# Design review: a minibinder for the Drosophila cubilin homolog CUB domain

The target is a CUB domain of the cubilin homolog from Drosophila melanogaster.

Target sequence: CGGVYTAKEGTISESSTANTEPGGVSCEYEIHLAVGEQVVIQFARLELDPLDCLEVLDITDEGGSILQEKICGSDASRLNPPTFTSEFNRLKIKFYARAGSFQLNYRMA

Starting binder sequence: NHFSEAQMEEIQWLFQAIDRLQRKLREAQRQRRQGNGQAAQEIRKIRLMLGVAFRRLREIFREVANQ

Modelled complex:
């Protein structure tokens, strides 16, 4: 799971996490567009068990990142997944889950 | 000693990002004055991102100065 995405638009998903790993998975996805292009993501589906979480981070220079949003299953009372726009041209999604799933669409802004 | 086309495009983009972040900072500071408890963390995040943008600008100018 995970990967680096450089197309100007696309879909990132982790469909069903019925994996064989008893401790769950930790997946990292990076959307890396050209300088001058902000990343917009919108979740089409976000299903989290109580201990599952998804994080959205702005990637900065020199390997740093800034956490913009953390969504965990304990907050599952929210029915409308948020839309995020990066401040720069790189956005990271971290997904750590035992049974959750998600699907997001991204585009340049 | 001239900026390349790519450097000029990045500088323009960085100024646009700084302008956007400065507007967000003013709004977040206004929200803090109005009692929004989440505003302090937002201000900190914005200041970090402004620091990144200004550091990148200085790097570009340093590169040109060392040509």
């Amino acid at each position: 799971c995970g990967g680096v995405y450089t197309a100007k638009e696309g879909t990132i998903s982790e469909s069903s996490t019925a994996n064989t790993e008893p401790g769950g998975v930790s997946c990292e996805y990076e959307i890396h567009l050209a300088v001058g292009e902000q990343v917009v993501i919108q979740f089409a589906r976000l299903e989290l068990d109580p201990l599952d979480c998804l994080e959205v981070l702005d990637i900065t220079d020199e390997g740093g990142s800034i956490l913009q949003e953390k969504i965990c299953g304990s907050d599952a009372s929210r029915l409308n997944p948020p839309t995020f726009t990066s401040e720069f041209n790189r956005l990271k999604i971290k997904f750590y889950a035992r049974a959750g799933s998600f699907q997001l669409n991204y585009r340049m802004a | 000693n001239h900026f390349s086309e790519a450097q000029m495009e990045e500088i323009q983009w960085l100024f646009q990002a700084i302008d956007r972040l400065q507007r967000k900072l003013r709004e977040a500071q206004r929200q803090r004055r109005q009692g929004n408890g989440q505003a302090a963390q937002e201000i900190r995040k914005i200041r970090l991102m402004l620091g990144v943008a200004f550091r990148r600008l200085r790097e570009i100018f340093r590169e040109v100065a060392n040509q």

All structures and effects on binding here are a prediction model's estimates, presumably reasonable but not measured.

## The central patch and its acidic border

Candidate 1 makes p.Met49His and p.Glu59Arg in helix 2 of the starting binder, the initial reference. Met49 rests against target Ile66, Glu87 and Phe88, while Glu59 has no lasting contact. Predicted affinity is higher, and this becomes the reference. His49 keeps methionine's neighbours and adds a hydrogen bond to target Asp58, and Arg59 forms salt bridges with target Asp61 and Glu62. Reversing a negative charge near these acids plausibly helps, though either substitution could be responsible.

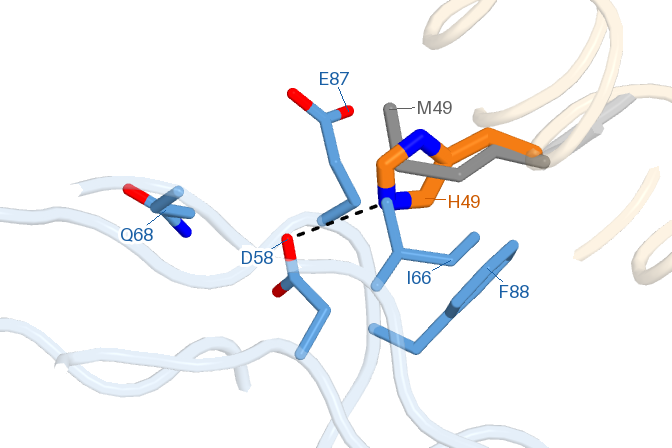
The p.Met49His site, with the old side chain gray, the new one orange, and target Asp58, Ile66, Glu87 and Phe88 blue. Only one of the repeated predictions is pictured each time, with dashes for its possible hydrogen bonds; the text follows the consensus of the predictions, so the two can differ.

Candidate 2 brings p.Glu5Pro and p.Trp13Phe to helix 1. Glu5 has no regular partner, whereas Trp13 lies against target Val35, Gly36, Phe88 and Asn89. It ranks far worse than the reference and is set aside. No reliable binding arrangement emerges, so contacts cannot explain the drop. Proline may disturb the start of the helix, but its effect is not isolated.

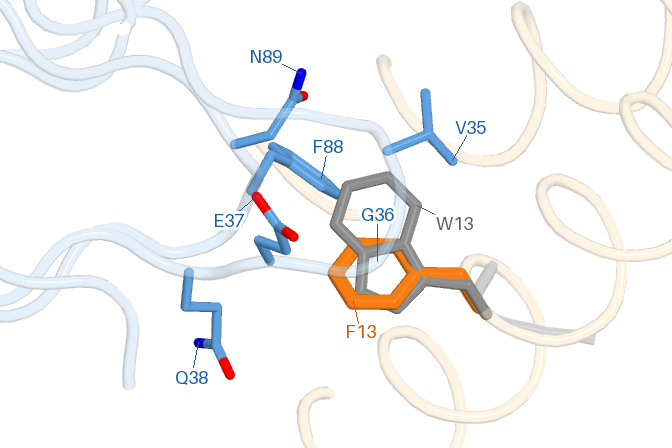
The p.Trp13Phe site, overlaid on the reference pose beside target Val35, Gly36, Phe88 and Asn89.

Candidate 3 combines p.Trp13Phe, p.His49Phe and p.Arg58Ile. Trp13 covers the target loops bearing Val35 and Phe88, His49 meets target Asp58, Ile66, Glu87 and Phe88, and binder Arg58 has no stable contact. It is expected to be a stronger binder, and all three substitutions carry forward.

Both phenylalanines keep their predecessors' packing partners. Binder Leu14 and Ala17 now reach target Phe88, and binder Arg20 gains a hydrogen bond to target Gln38. The smaller ring at 13 may let helix 1 settle closer. Its acceptance here also points to proline as the problem in candidate 2.

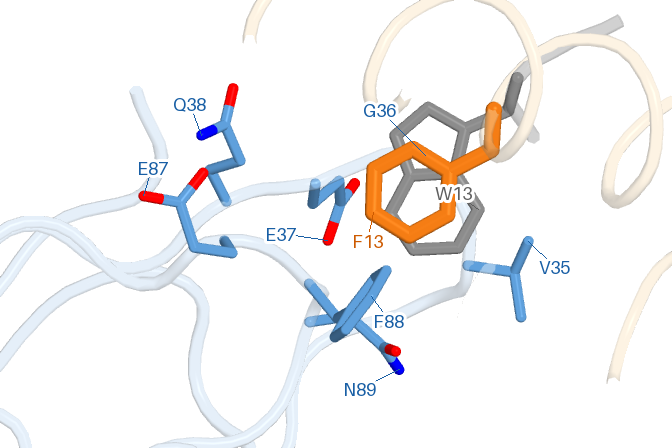
The p.Trp13Phe site among target Val35, Gly36, Gln38, Phe88 and Asn89.

Candidate 4 introduces p.Phe13Arg and p.Phe49Arg, replacing rings that both touch target Phe88, one near Val35 and the other near Ile66. It scores far below the reference, which stands. The binder cannot be placed with confidence. Burying charged groups against these nonpolar side chains is a likely cost.

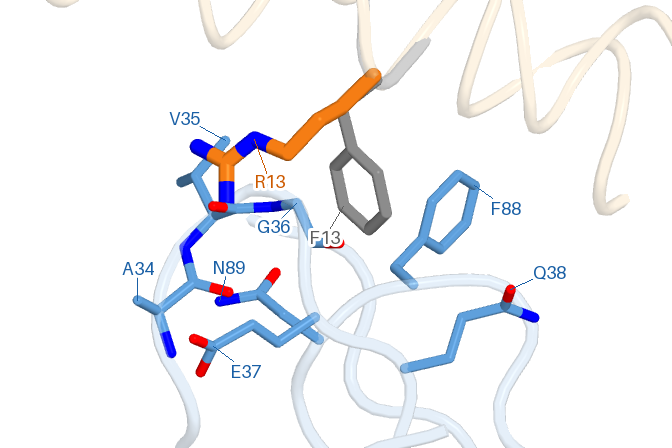
The p.Phe13Arg site on the reference pose, with target Val35, Gly36, Phe88 and Asn89.

## Around target Glu87 and Phe88

Candidate 5 pairs p.Arg20Pro with p.Phe49Leu. Arg20 forms a salt bridge with target Glu87 and hydrogen bonds to its backbone and to Gln38; Phe49 lies against target Asp58, Ile66, Glu87 and Phe88. Predicted affinity is far lower, and neither is kept. The pose is uncertain, but proline removes arginine's bonding groups and probably distorts helix 1.

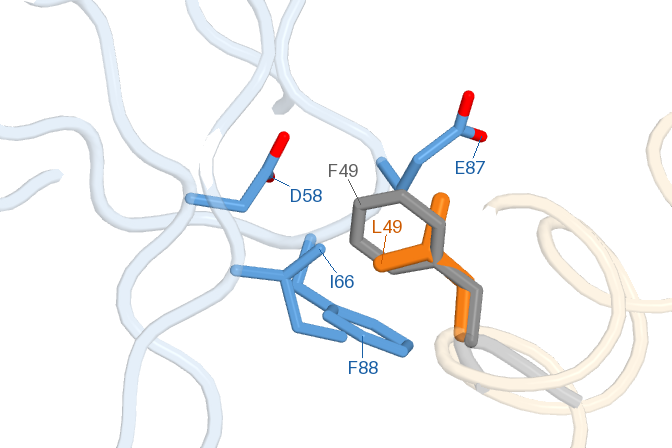
The p.Phe49Leu site, superimposed on the reference pose with target Asp58, Ile66, Glu87 and Phe88.

Candidate 6 carries p.Arg20Met, p.Phe49Leu and p.Val52Leu. Arg20 and Phe49 both engage target Glu87, and Val52 sits against target Thr60 and Phe88. It ranks far worse and is dropped, yielding no dependable pose. Methionine suits a helix, so a broken backbone is an unlikely explanation. Losing arginine's polar bonds may matter, as may either leucine.

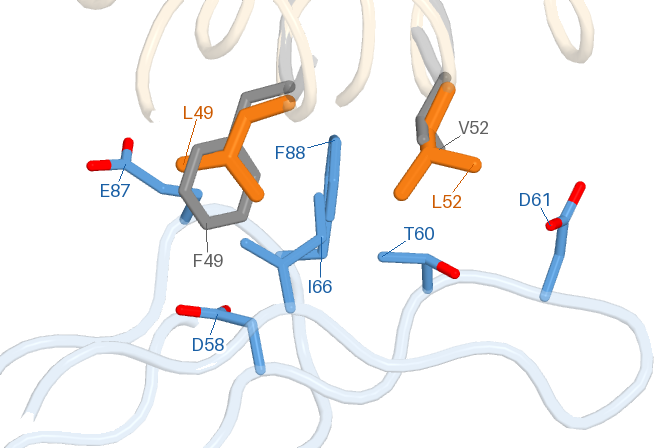
The p.Phe49Leu and p.Val52Leu sites on the reference pose, near target Thr60, Ile66, Glu87 and Phe88.

Candidate 7 makes p.Phe13Trp, p.Lys45Val and p.Phe49His. The phenylalanines both contact target Phe88, and Lys45 hydrogen bonds to the backbone of target Gln68. A weaker binder is expected, so the reference stays. His49 bonds to target Asp58, but Val45 only grazes target Ile66. Trp13 covers the same loops, yet the contacts that binder Leu14, Ala17 and Arg20 gained in candidate 3 vanish, consistent with the larger ring holding helix 1 away.

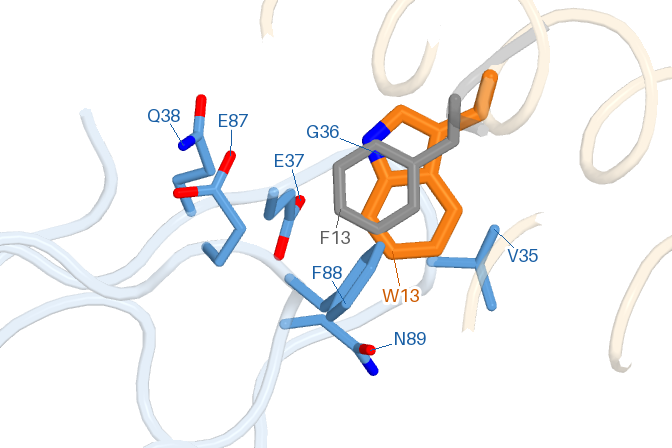
The p.Phe13Trp site beside target Val35, Gly36, Phe88 and Asn89.

Candidate 8 consists of p.Leu48Val and p.Ala53Arg. Leu48 just brushes target Ile66, and Ala53 rests on target Phe88. It scores far below the reference and is not retained. Val48 meets target Ile66 and Arg53 forms salt bridges with target Asp61 and Glu87, but binder Phe13 loses target Val35, Phe88 and Asn89. The bulky arginine may pry the interface apart, costing more than its salt bridges repay.

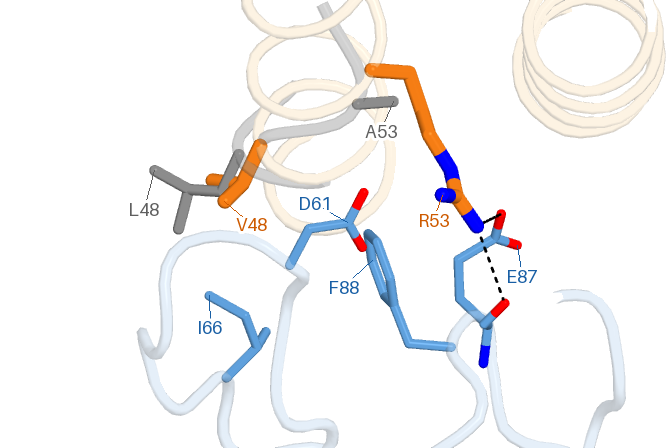
The p.Ala53Arg and p.Leu48Val sites with target Asp61, Ile66, Glu87 and Phe88.

Candidate 9 applies p.Leu21Asn and p.Arg59Asn. Leu21 leans on target Glu87, while Arg59 pairs with target Asp61 and Glu62. Predicted affinity is lower, leaving the reference in place. Asn21 hydrogen bonds to target Glu87, but Asn59 finds no steady partner. The new bond probably cannot make up for the lost salt bridges, and asparagine is also a poor helix former.

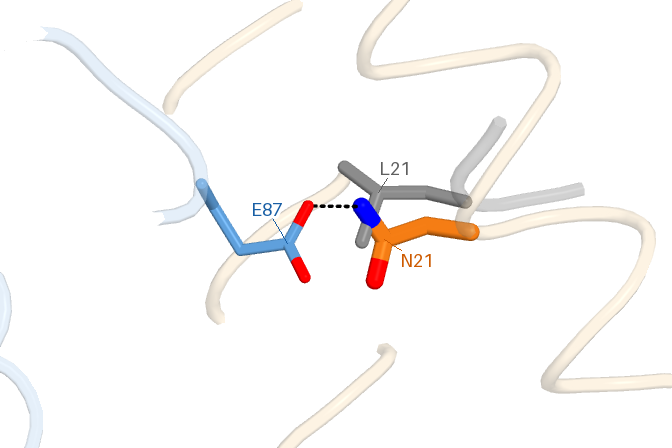
The p.Leu21Asn site next to target Glu87.

Candidate 10 joins p.Arg20Ser to p.Val52Tyr. Arg20 links target Gln38 and Glu87, and Val52 contacts target Thr60 and Phe88. The pair ranks far worse and is discarded. Without a trustworthy pose, the reasons are conjecture: serine may be too short to reach arginine's partners, and tyrosine too large for valine's space.

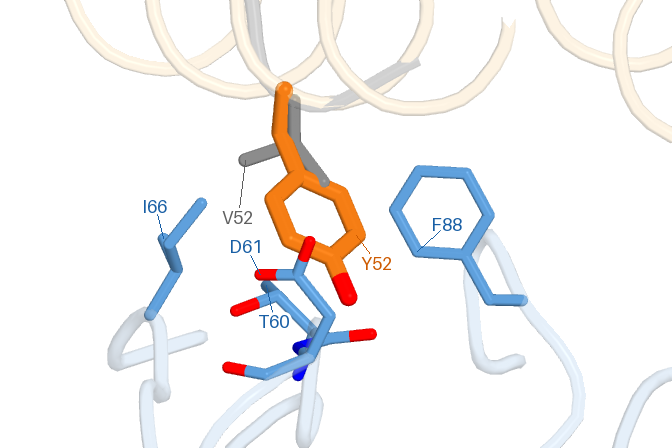
The p.Val52Tyr site, laid onto the reference pose beside target Thr60, Asp61, Ile66 and Phe88.

## The target's Val35 loop and the adjoining patch

Candidate 11 makes p.Glu9Ile and p.Ile58Arg. Glu9 only skims target Val35, and Ile58 has no persistent contact. It scores above the reference and replaces it. Ile9 settles against target Val35, and binder Phe13 extends its contacts to target Glu37 and Gln38. The restored Arg58 has no steady partner, so nonpolar packing at 9 is the more direct explanation, although a more positive binder may also suit this acidic site.

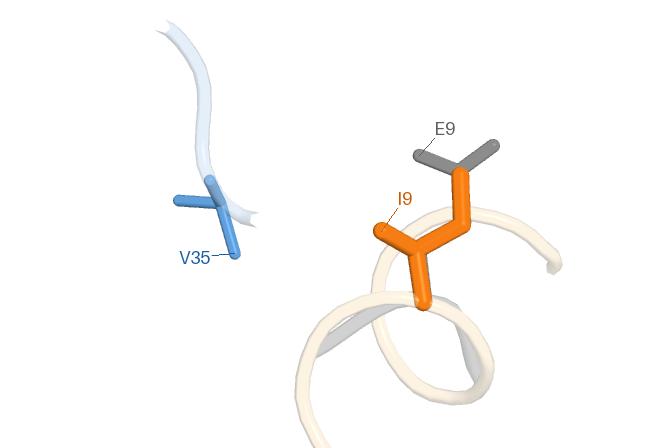
The p.Glu9Ile site beside target Val35.

Candidate 12 introduces p.Phe13Arg and p.Ile43Gln. Phe13 spans target Val35 through Gln38, plus Phe88 and Asn89, while Ile43 makes no regular target contact. It is expected to be a far weaker binder and goes no further. The pose shifts, Arg13 retains only target Gly36, and binder Ile9, Leu14 and Arg55 lose their partners. This suggests that the ring anchors the interface, though Gln43 could also affect the binder's fold.

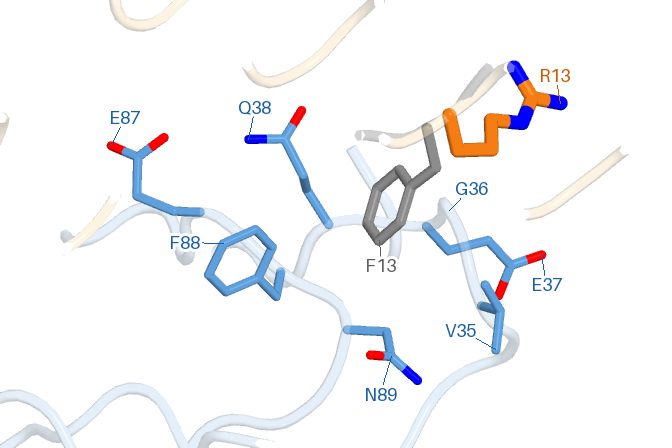
The p.Phe13Arg site among target Val35, Gly36, Glu37, Gln38, Phe88 and Asn89.

Candidate 13 combines p.Leu14Lys and p.Phe49His. Both old residues touch target Phe88, and Phe49 also meets target Asp58, Ile66 and Glu87. It ranks worse, and the reference holds. Lys14 stays on target Phe88 and adds a salt bridge to Asp61, but binder Glu10 now lies near that same acid. Binder His49 and Val52 do not hold target Phe88, and binder Arg55 loses its salt bridge. Looser packing and charge repulsion may both contribute.

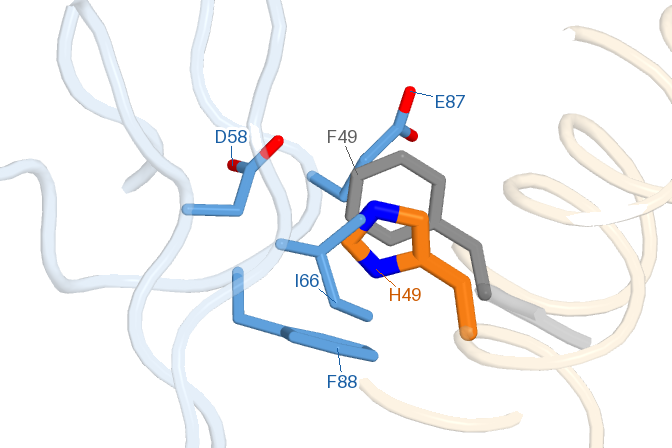
The p.Phe49His site with target Asp58, Ile66, Glu87 and Phe88.

Candidate 14 carries p.Phe49Lys and p.Arg58Ile. Phe49 occupies the mixed patch of target Asp58, Ile66, Glu87 and Phe88, and binder Arg58 has no fixed partner. Predicted affinity is about the same, so the reference is kept. Lys49 preserves the packing and forms salt bridges with both acids, while binder Ile9 and Phe13 lose target Val35. Lysine's hydrocarbon stem and charged tip appear to suit the patch, with any gain perhaps offset elsewhere.

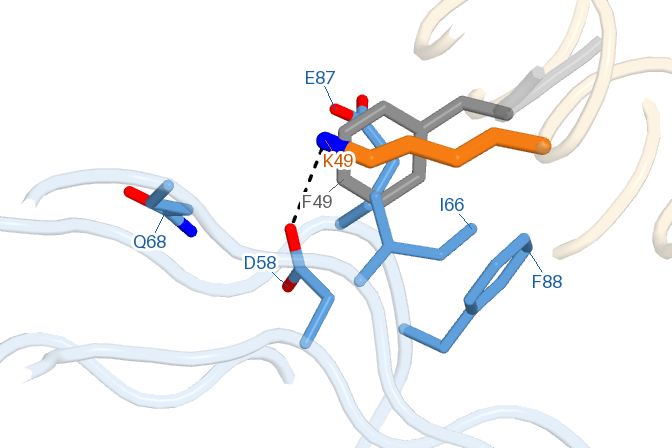
The p.Phe49Lys site beside target Asp58, Ile66, Gln68, Glu87 and Phe88.

## The polar edge at target Gln38 and Glu87

Candidate 15 makes p.Arg20Tyr and p.Leu21Tyr. Arg20 bonds to target Gln38 and Glu87, and Leu21 lies against the latter. It scores far below the reference and is not adopted. No convincing complex is predicted. Tyrosine cannot replace the salt bridge, and adjacent rings may crowd this edge.

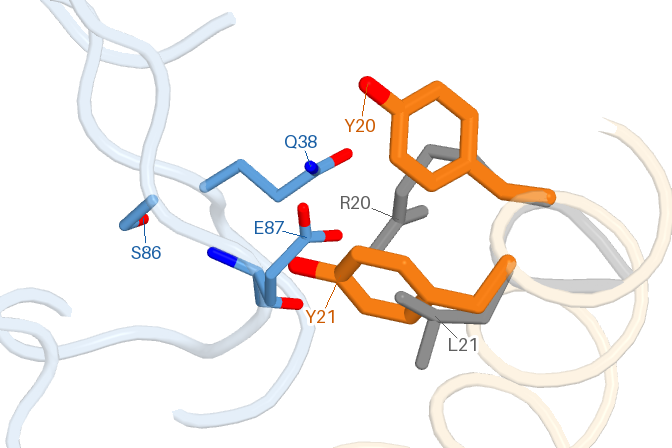
The p.Leu21Tyr and p.Arg20Tyr sites on the reference pose, with target Gln38, Ser86 and Glu87.

Candidate 16 pairs p.Arg20Asn with p.Arg55Tyr. Arg20 holds target Gln38 and Glu87, and Arg55 forms a salt bridge with target Asp61. Predicted affinity is far lower, and the reference is unchanged. The binder's placement is unresolved, but removing positive charges that face target acids from both helices is a plausible cause.

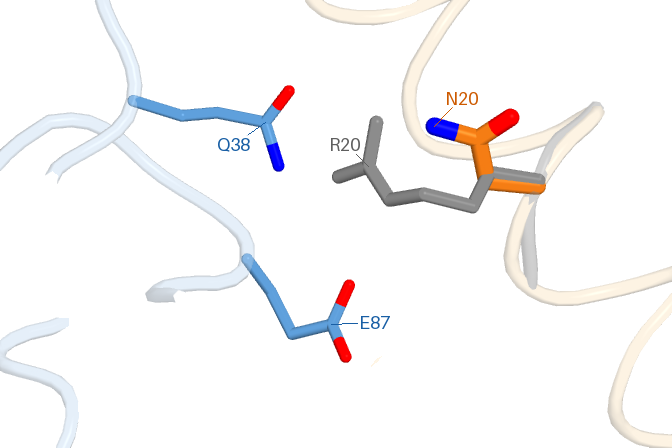
The p.Arg20Asn site, overlaid on the reference pose near target Gln38 and Glu87.

## The whole interface

Candidate 11 is the best design overall, ranking far better than the start with a confidently predicted interface. It carries p.Glu9Ile, p.Trp13Phe, p.Met49Phe and p.Glu59Arg.

Final binder sequence: NHFSEAQMIEIQFLFQAIDRLQRKLREAQRQRRQGNGQAAQEIRKIRLFLGVAFRRLRRIFREVANQ

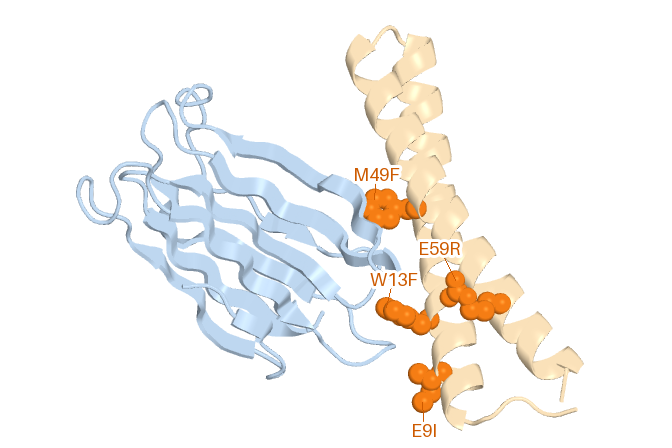
The final complex, with the target pale blue, the binder pale orange and side chains that differ from the start as orange spheres.

The predictions favor close nonpolar packing around target Phe88 and Val35, bordered by positive charges. Because every candidate changes several residues, individual preferences are inferences. On binder helix 1, they favor phenylalanine at 13, supported by aliphatic residues at 9, 14 and 21. On helix 2, they favor compact residues at 52 and 53 and phenylalanine at 49, where lysine seems a workable alternative.

At the border, they favor binder Arg20 and Lys24 facing target Glu87, and binder Arg55 and Arg59 facing target Asp61 and Glu62. Every candidate that replaces Arg20 ranks far worse. The predictions also argue against proline in helix 1, arginine at binder position 13, bulk at 52 or 53, and new salt bridges that come at the expense of the central packing.